The target was the resolvase/invertase-type recombinase catalytic domain-containing protein of Flavonifractor plautii.

Target sequence: MRDKKNRLRVAIYMRVAQKEQCEEAVTAMKSQEAVLEQITQNSGNVIVGRFEDYGSGIDYRRPGLCAALEMVKSGQADALLMKNENRLGRNVSENLRLVAALRKTGRRIFFADNLIW

Starting nanobody, numbered sequentially along the chain: QVQLQESGGGLVQAGGSLRLSCAASAALSDLNVVGWYRQAPGKERAAAAAATSGGGTWAADSVKGRFTISRDNAKNTVYLQMNSLKPEDTAVYYCAADDGDGFSLAYWGQGTQVTVSS

This is the structural model for those sequences.
């Protein structure tokens, strides 16, 4: 039986590229959230924060992402979960730098499309 | 060094409104992200709302539709308009800002108490 101290506190992050919160963008956002919730629950982990942005992945200075990163860096969450690296951003070098920076602090980042907890 | 000073807290009845202000010692255009965080009694500090220099905003689900963050560059001030207040909104509210890199909040105010009575 798994030890409850192995349960991760997970912040989930969603992003759609459209700035306008039209019906299609809202539906896509909710679809991402539902997938991340299901994955987290099925793994026995708990969601401690939900964060989202409407906008391009080119600019990494997004308010939802900043709030999610702060929850993880402060230790209020053990891990950040999003669908894939494109949700973090569209620049491979910046993604690698962010992932490395989080991992250096002992925090984790996971991508649902290729998830290994 | 950036100094942040909150004001506008106080006691208000449920259903009421308050506007919090955060005066910054640096130009708001030099700060990428400014946010409002709150810590209720016995709880961990949590993000309530955030805004970027580019005009994007985010708000937590618990306050979405009720709280609005805005920036006034002429007054070098960030506001949190809080409407339809509930007793569970009772907390110390902190203003926080990044140091220009957009990845971490380096500067924090001292906080202002908001108390919502039923």

Nothing was measured in the laboratory, and all structures and effects on binding are computational predictions.

## Mutant 1: position 32

The first substitution was N to E at position 32, in CDR1, where the asparagine lay against target R61 and hydrogen-bonded to it. The calculation disfavored the mutant. It could not be placed reliably on the target, so nothing indicated that glutamate formed the salt bridge a neighboring arginine might seem to offer.

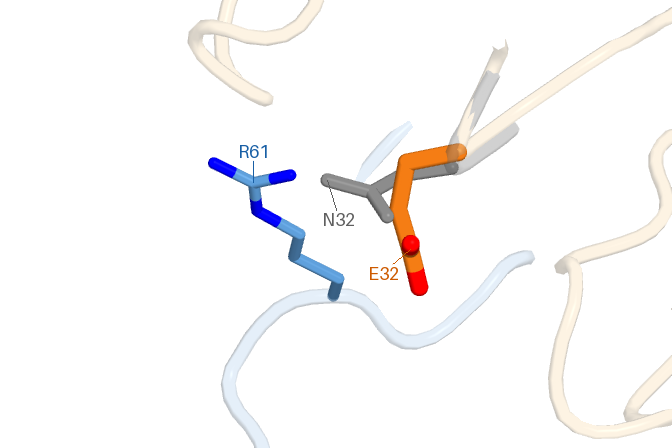
N to E at position 32 beside target R61, with the old side chain in gray, the new one in orange and target residues in blue. The close-ups each come from a single predicted structure, whose polar contacts are dashed; the text counts only contacts that most of the models share.

## Mutant 2: positions 33 and 103

V to I at position 33 (CDR1) was combined with F to Y at position 103 (CDR3). The valine had touched target C66, and the phenylalanine target R97 and L98. The pair was expected to enhance affinity and became the current lead. I33 reached R61 as well as C66, while Y103 rested against Y60 and L98 and hydrogen-bonded to E94. Either the added methylene or the new hydroxyl could have been responsible.

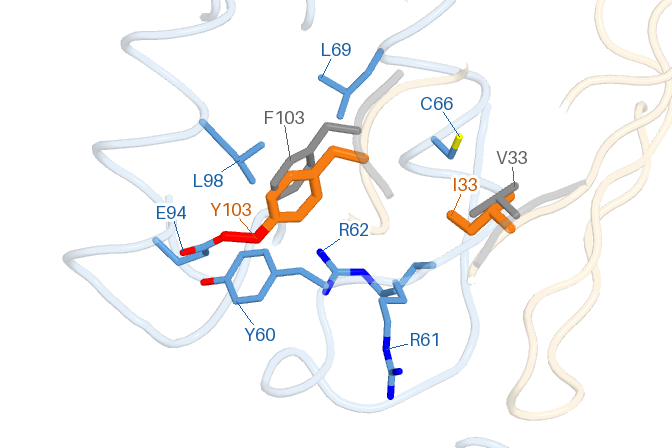
V to I at position 33 and F to Y at position 103, with target Y60, R61, C66, E94 and L98.

## Mutant 3: position 33

The new isoleucine, in contact with target R61 and C66, was exchanged in an I to W substitution at position 33. This was predicted to be highly damaging, and no dependable binding mode emerged. A space that accommodated valine and isoleucine was probably too small for an indole.

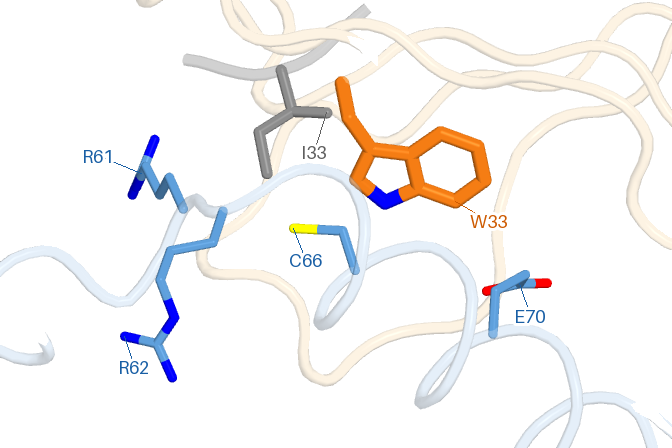
I to W at position 33, near target R61, R62, C66 and E70.

## Mutant 4: positions 58 and 104

This mutant carried W to V at position 58 (CDR2) and S to E at position 104 (CDR3). The tryptophan had covered target F51, E52, P63, G64 and A67, bridging a strand and a helix, and the serine had hydrogen-bonded to target K73. The calculation strongly disfavored the combination and left its orientation uncertain. Loss of the broad aromatic surface was a plausible cause, although the two substitutions could not be separated here.

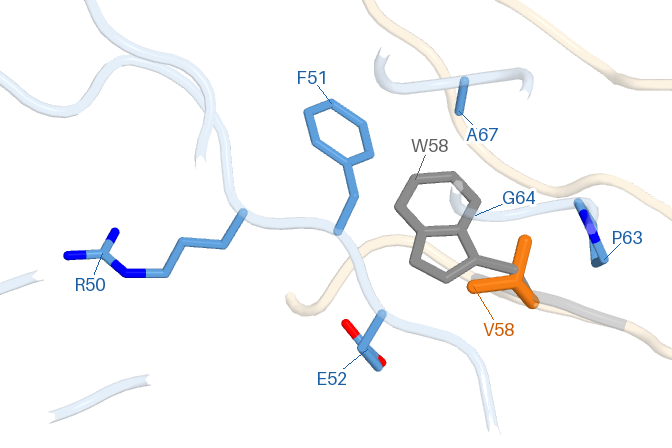
W to V at position 58, overlaid on the lead's pose, with target F51, E52, P63, G64 and A67.

## Mutant 5: position 32

N to M at position 32 replaced the amide that hydrogen-bonded to target R61. A large reduction in affinity was expected. Methionine still lay against R61 but made no hydrogen bond, and a new bond from the backbone of binder Y103 to target K73 did not compensate. Nonpolar contact alone seemed insufficient beside this charged loop.

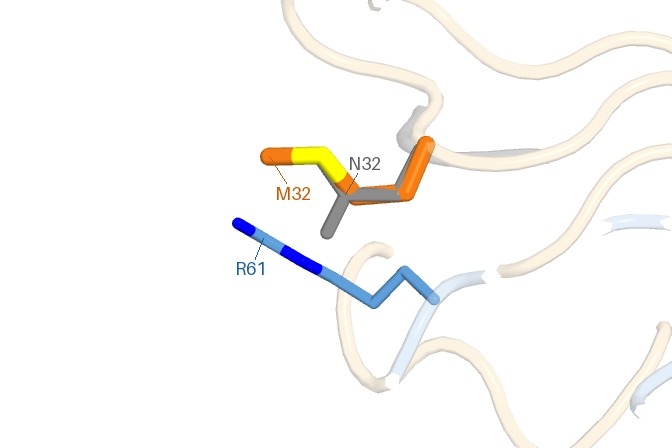
N to M at position 32, next to target R61.

## Mutant 6: position 104

S to G at position 104 removed the side chain of the serine bonded to target K73. The substitution was expected to reduce affinity. Glycine only grazed K73, so the likely cost was a contact lost with nothing in its place, perhaps compounded by a more flexible CDR3.

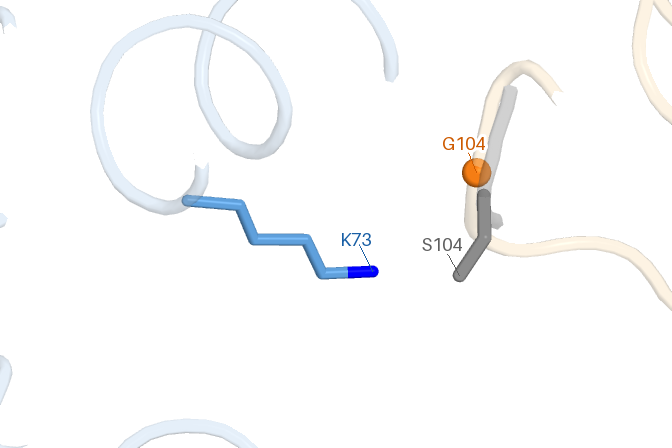
S to G at position 104, with target K73.

## Mutant 7: positions 52 and 105

T to W at position 52 (CDR2) was paired with L to Y at position 105 (CDR3). The threonine had sat against target R62 and P63, and the leucine against target C66 and E70. Together they were predicted to be severely damaging, and no credible complex was obtained. Both introduced bulkier side chains where the surfaces already met, so crowding at either site was possible.

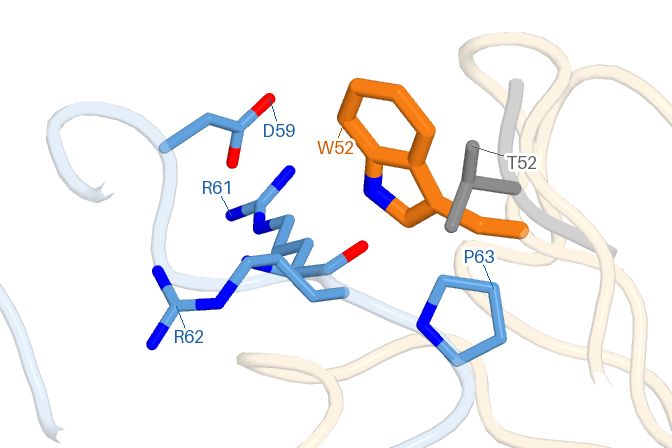
T to W at position 52, among target D59, R61, R62 and P63.

## Mutant 8: position 103

The next substitution, Y to E at position 103, affected the tyrosine that touched target Y60 and L98 and hydrogen-bonded to E94. It was heavily disfavored by the calculation, which could not settle on a placement. Glutamate would have removed the ring from a partly hydrophobic site and brought a negative charge near E94.

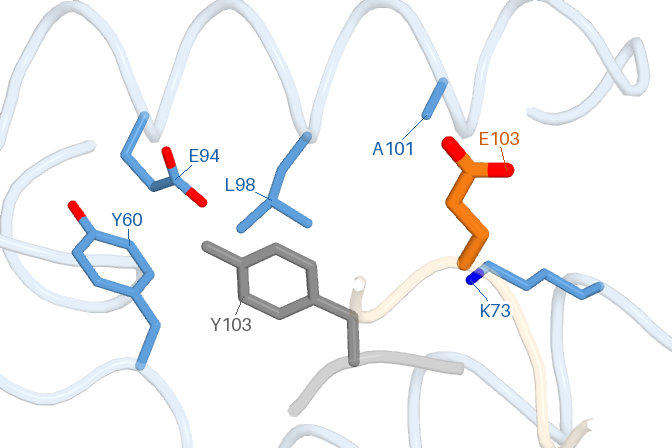
Y to E at position 103, overlaid on the lead's pose, with target Y60, K73, E94 and L98.

## Mutant 9: position 56

G to S at position 56 added a side chain to a CDR2 residue that had only brushed target P63. Predicted to be highly advantageous, this mutant became the current lead. Serine packed against P63, joining binder A50, T52 and W58 around the proline. One small contact hardly explained so large an effect, and replacing glycine may also have steadied the loop.

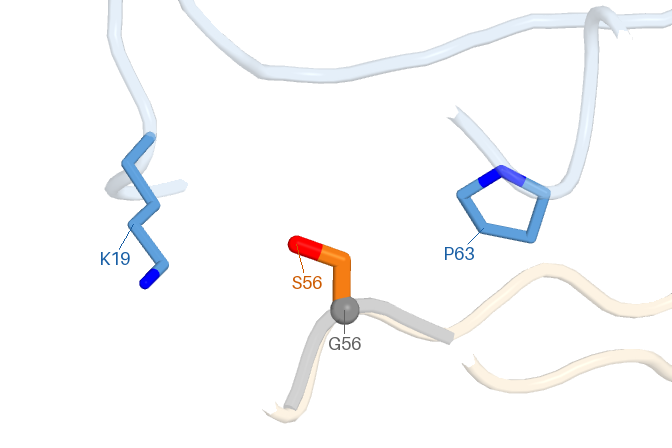
G to S at position 56, with target K19 and P63.

## Mutant 10: position 58

W to F at position 58 put a smaller aromatic residue on the patch formed by target F51, E52, P63, G64 and A67. Affinity was expected to fall sharply. Phenylalanine kept four of these partners but no longer reached E52, and binder A50 lost contact with P63. Binder D61 also moved away from the like-charged E52, without rescuing the mutant. The full span of the indole appeared to matter.

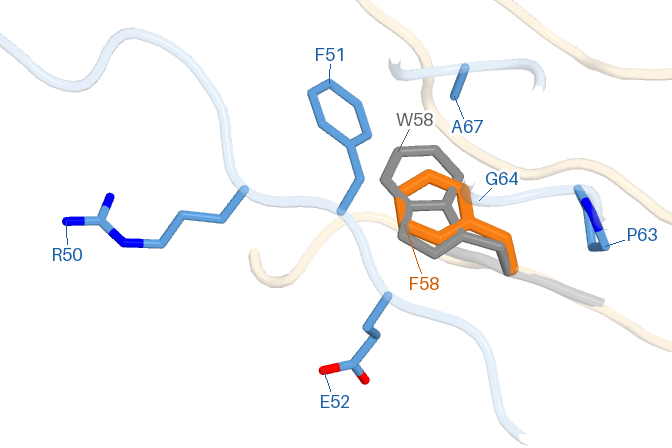
W to F at position 58, over target F51, E52, P63, G64 and A67.

## Mutant 11: positions 33 and 56

I to V at position 33 and S to G at position 56 restored two starting residues. The isoleucine had contacted target R61 and C66, and the serine target P63. The calculation strongly disfavored the reversal. Valine retained only C66, glycine scarcely met P63, and binder Y103 lost contact with target L69 while gaining a backbone bond to K73. The result agreed with the earlier gain from S56 but did not isolate the contribution of I33.

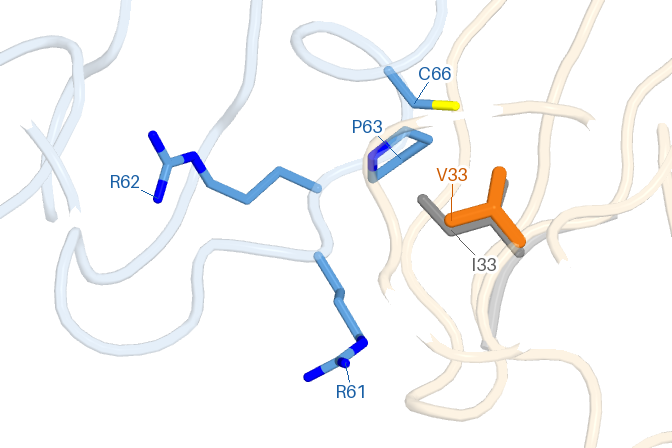
I to V at position 33, near target R61, R62, P63 and C66.

## Mutant 12: position 52

The threonine against target R62 and P63 was next changed alone, by T to L at position 52. The prediction was of severe damage, with no trustworthy pose. As with the earlier tryptophan, a larger side chain may not have fitted beside the proline, though loss of the threonine's hydroxyl or branching could also have disturbed CDR2.

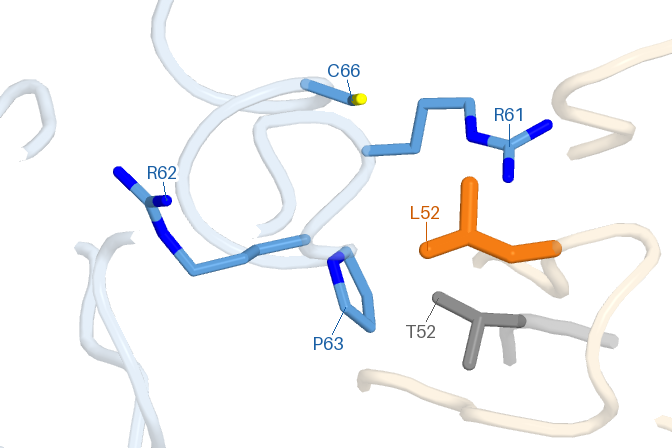
T to L at position 52, with target R61, R62, P63 and C66.

## Mutant 13: positions 58 and 103

W to L at position 58 accompanied Y to W at position 103. W58 had covered the target patch from F51 to A67, while Y103 in this lead touched target L69 and L98 and hydrogen-bonded to E94 and R97. The mutant was expected to reduce affinity greatly and could not be docked with confidence. Given the result for phenylalanine, shrinking residue 58 might have sufficed, leaving the effect of W103 unresolved.

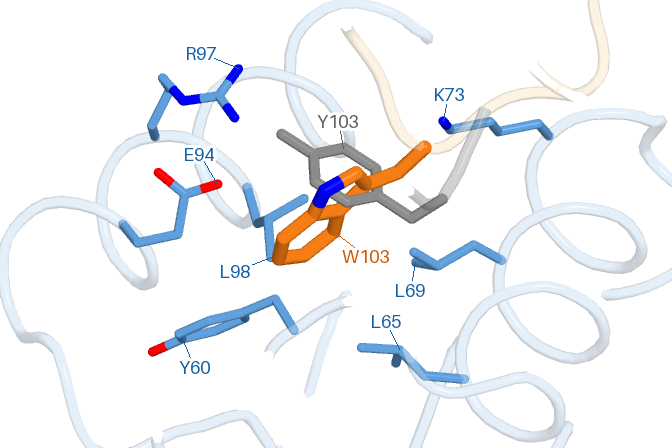
Y to W at position 103, overlaid on the lead's pose, with target Y60, L69, E94, R97 and L98.

## Mutant 14: position 32

N to Y at position 32 placed a phenol where asparagine had touched and hydrogen-bonded to target R61. The calculation favored this mutant, which became the current lead. Tyrosine lay against R61 and hydrogen-bonded to target D59. Unlike glutamate or methionine, it shared asparagine's ability to donate a hydrogen bond, and its ring probably suited the flat arginine group. The backbone bond from binder Y103 to target K73 also appeared, but having occurred in disfavored mutants, it was an unlikely explanation.

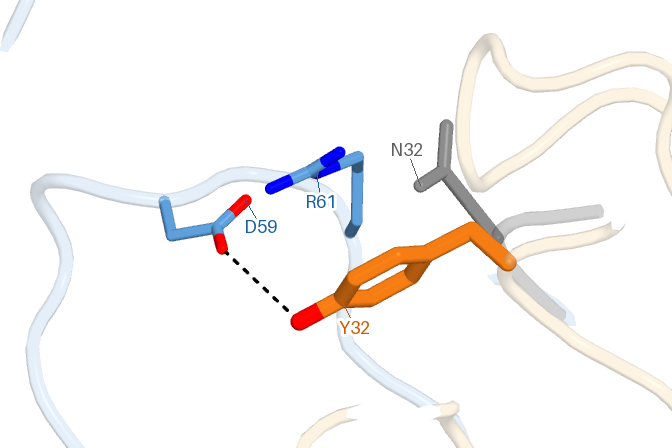
N to Y at position 32, with target D59 and R61.

## Mutant 15: positions 54 and 58

Two CDR2 substitutions were made, G to W at position 54 and W to D at position 58. The glycine had been at the margin of target K19, and the tryptophan now hydrogen-bonded to target E52 in addition to covering its usual patch. The pair was predicted to be very damaging and gave no well-defined complex. Aspartate would have left the patch uncovered and faced the like charge of E52, so W54 could not be judged separately.

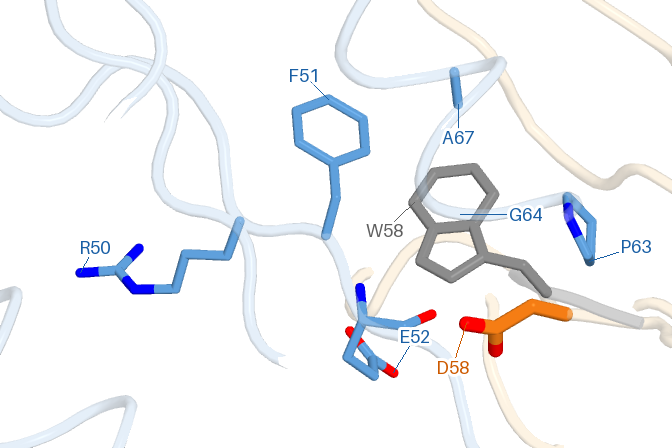
W to D at position 58, overlaid on the lead's pose, with target F51, E52, P63, G64 and A67.

## Mutant 16: position 58

W to V at position 58 was then made alone, replacing the indole that spanned target F51, E52, P63, G64 and A67. The calculation again went strongly against it and found no reliable pose. Valine was thus sufficient for a large predicted loss without E104, presumably because it could neither cover the patch nor bond to E52.

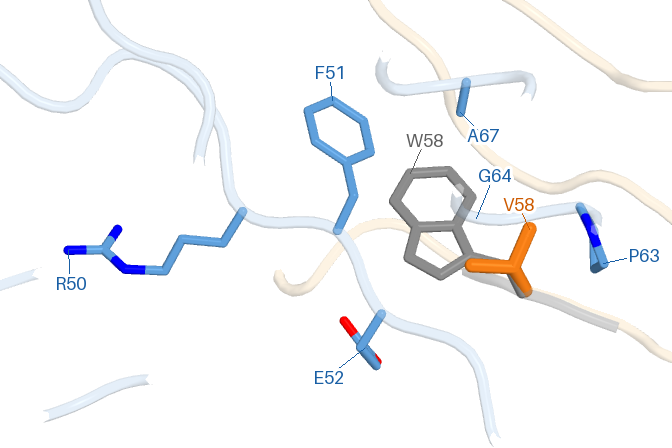
W to V at position 58, overlaid on the lead's pose, with target F51, E52, P63, G64 and A67.

## Mutant 17: position 104

S to F at position 104 exchanged the serine bonded to target K73 for a hydrophobic ring. This was predicted to be tolerated, with little change, and the current lead was retained. The bonds to K73 from both residue 104 and the Y103 backbone disappeared, but phenylalanine packed against target L69, L98 and A101. Nonpolar contact apparently offset the lost polar contacts, a compensation unavailable to glycine.

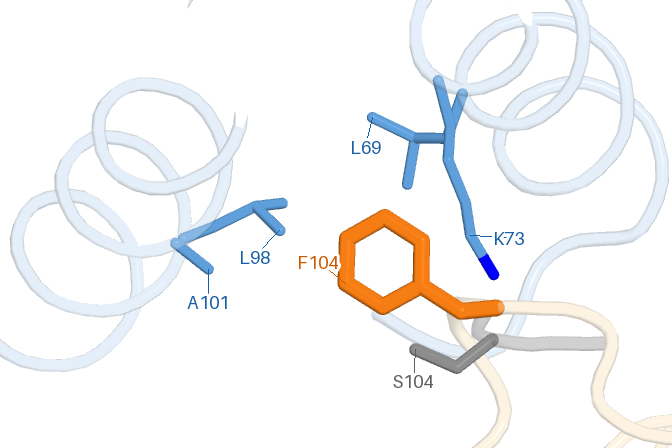
S to F at position 104, with target L69, K73, L98 and A101.

## Mutant 18: position 103

Y to F at position 103 removed the hydroxyl from a residue that touched target Y60, L69, R97 and L98 and hydrogen-bonded to E94 and R97. Affinity was expected to remain about the same, and the current lead stood. Phenylalanine kept Y60, L98 and the backbone bond to K73 but gave up the other contacts. The ring therefore seemed more important than the hydroxyl, which hinted that I33 had supplied the gain in mutant 2, although the background had since changed.

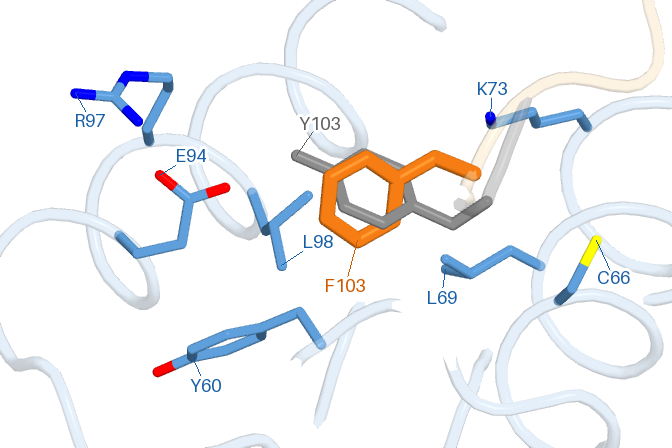
Y to F at position 103, with target Y60, L69, K73, E94, R97 and L98.

## Requirements of the target

The best design was mutant 14, which differed from the start by Y32, I33, S56 and Y103. It was strongly favored over the starting nanobody, and its interface was predicted with confidence.

Final sequence: QVQLQESGGGLVQAGGSLRLSCAASAALSDLYIVGWYRQAPGKERAAAAAATSGGSTWAADSVKGRFTISRDNAKNTVYLQMNSLKPEDTAVYYCAADDGDGYSLAYWGQGTQVTVSS

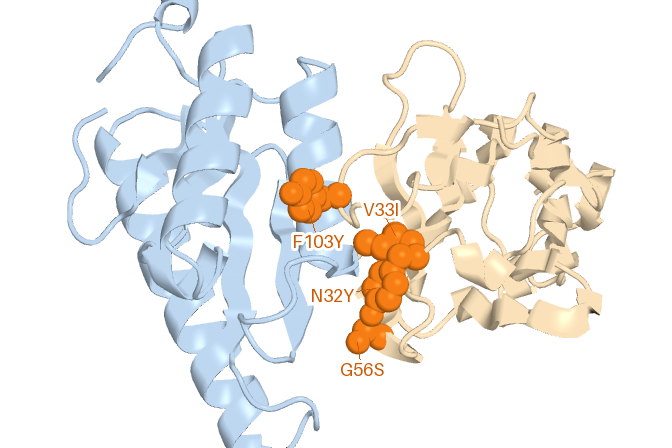
The final complex, with the target in pale blue, the nanobody in pale orange and the side chains that differ from the start as orange spheres.

The predictions favored a close fit of CDR2 around target P63, with tryptophan at binder position 58 reaching across to F51 and E52, threonine at 52 and serine at 56. In CDR1, they favored a hydrogen-bond donor at 32, preferably tyrosine, facing target D59 and R61, and a modest aliphatic residue such as isoleucine at 33 against R61 and C66. In CDR3, tyrosine or phenylalanine at 103 suited target Y60 and L98, while 104 could either bond to K73 as serine or meet L69, L98 and A101 as phenylalanine. Framework contacts from binder Y37, E44, R45 and K64 to target E70, Q76 and E52 persisted but were never varied.

The calculations argued against smaller residues at 58, tryptophan at 33, leucine at 52, methionine at 32, glycine at 56 or 104, and glutamate at 32 or 103.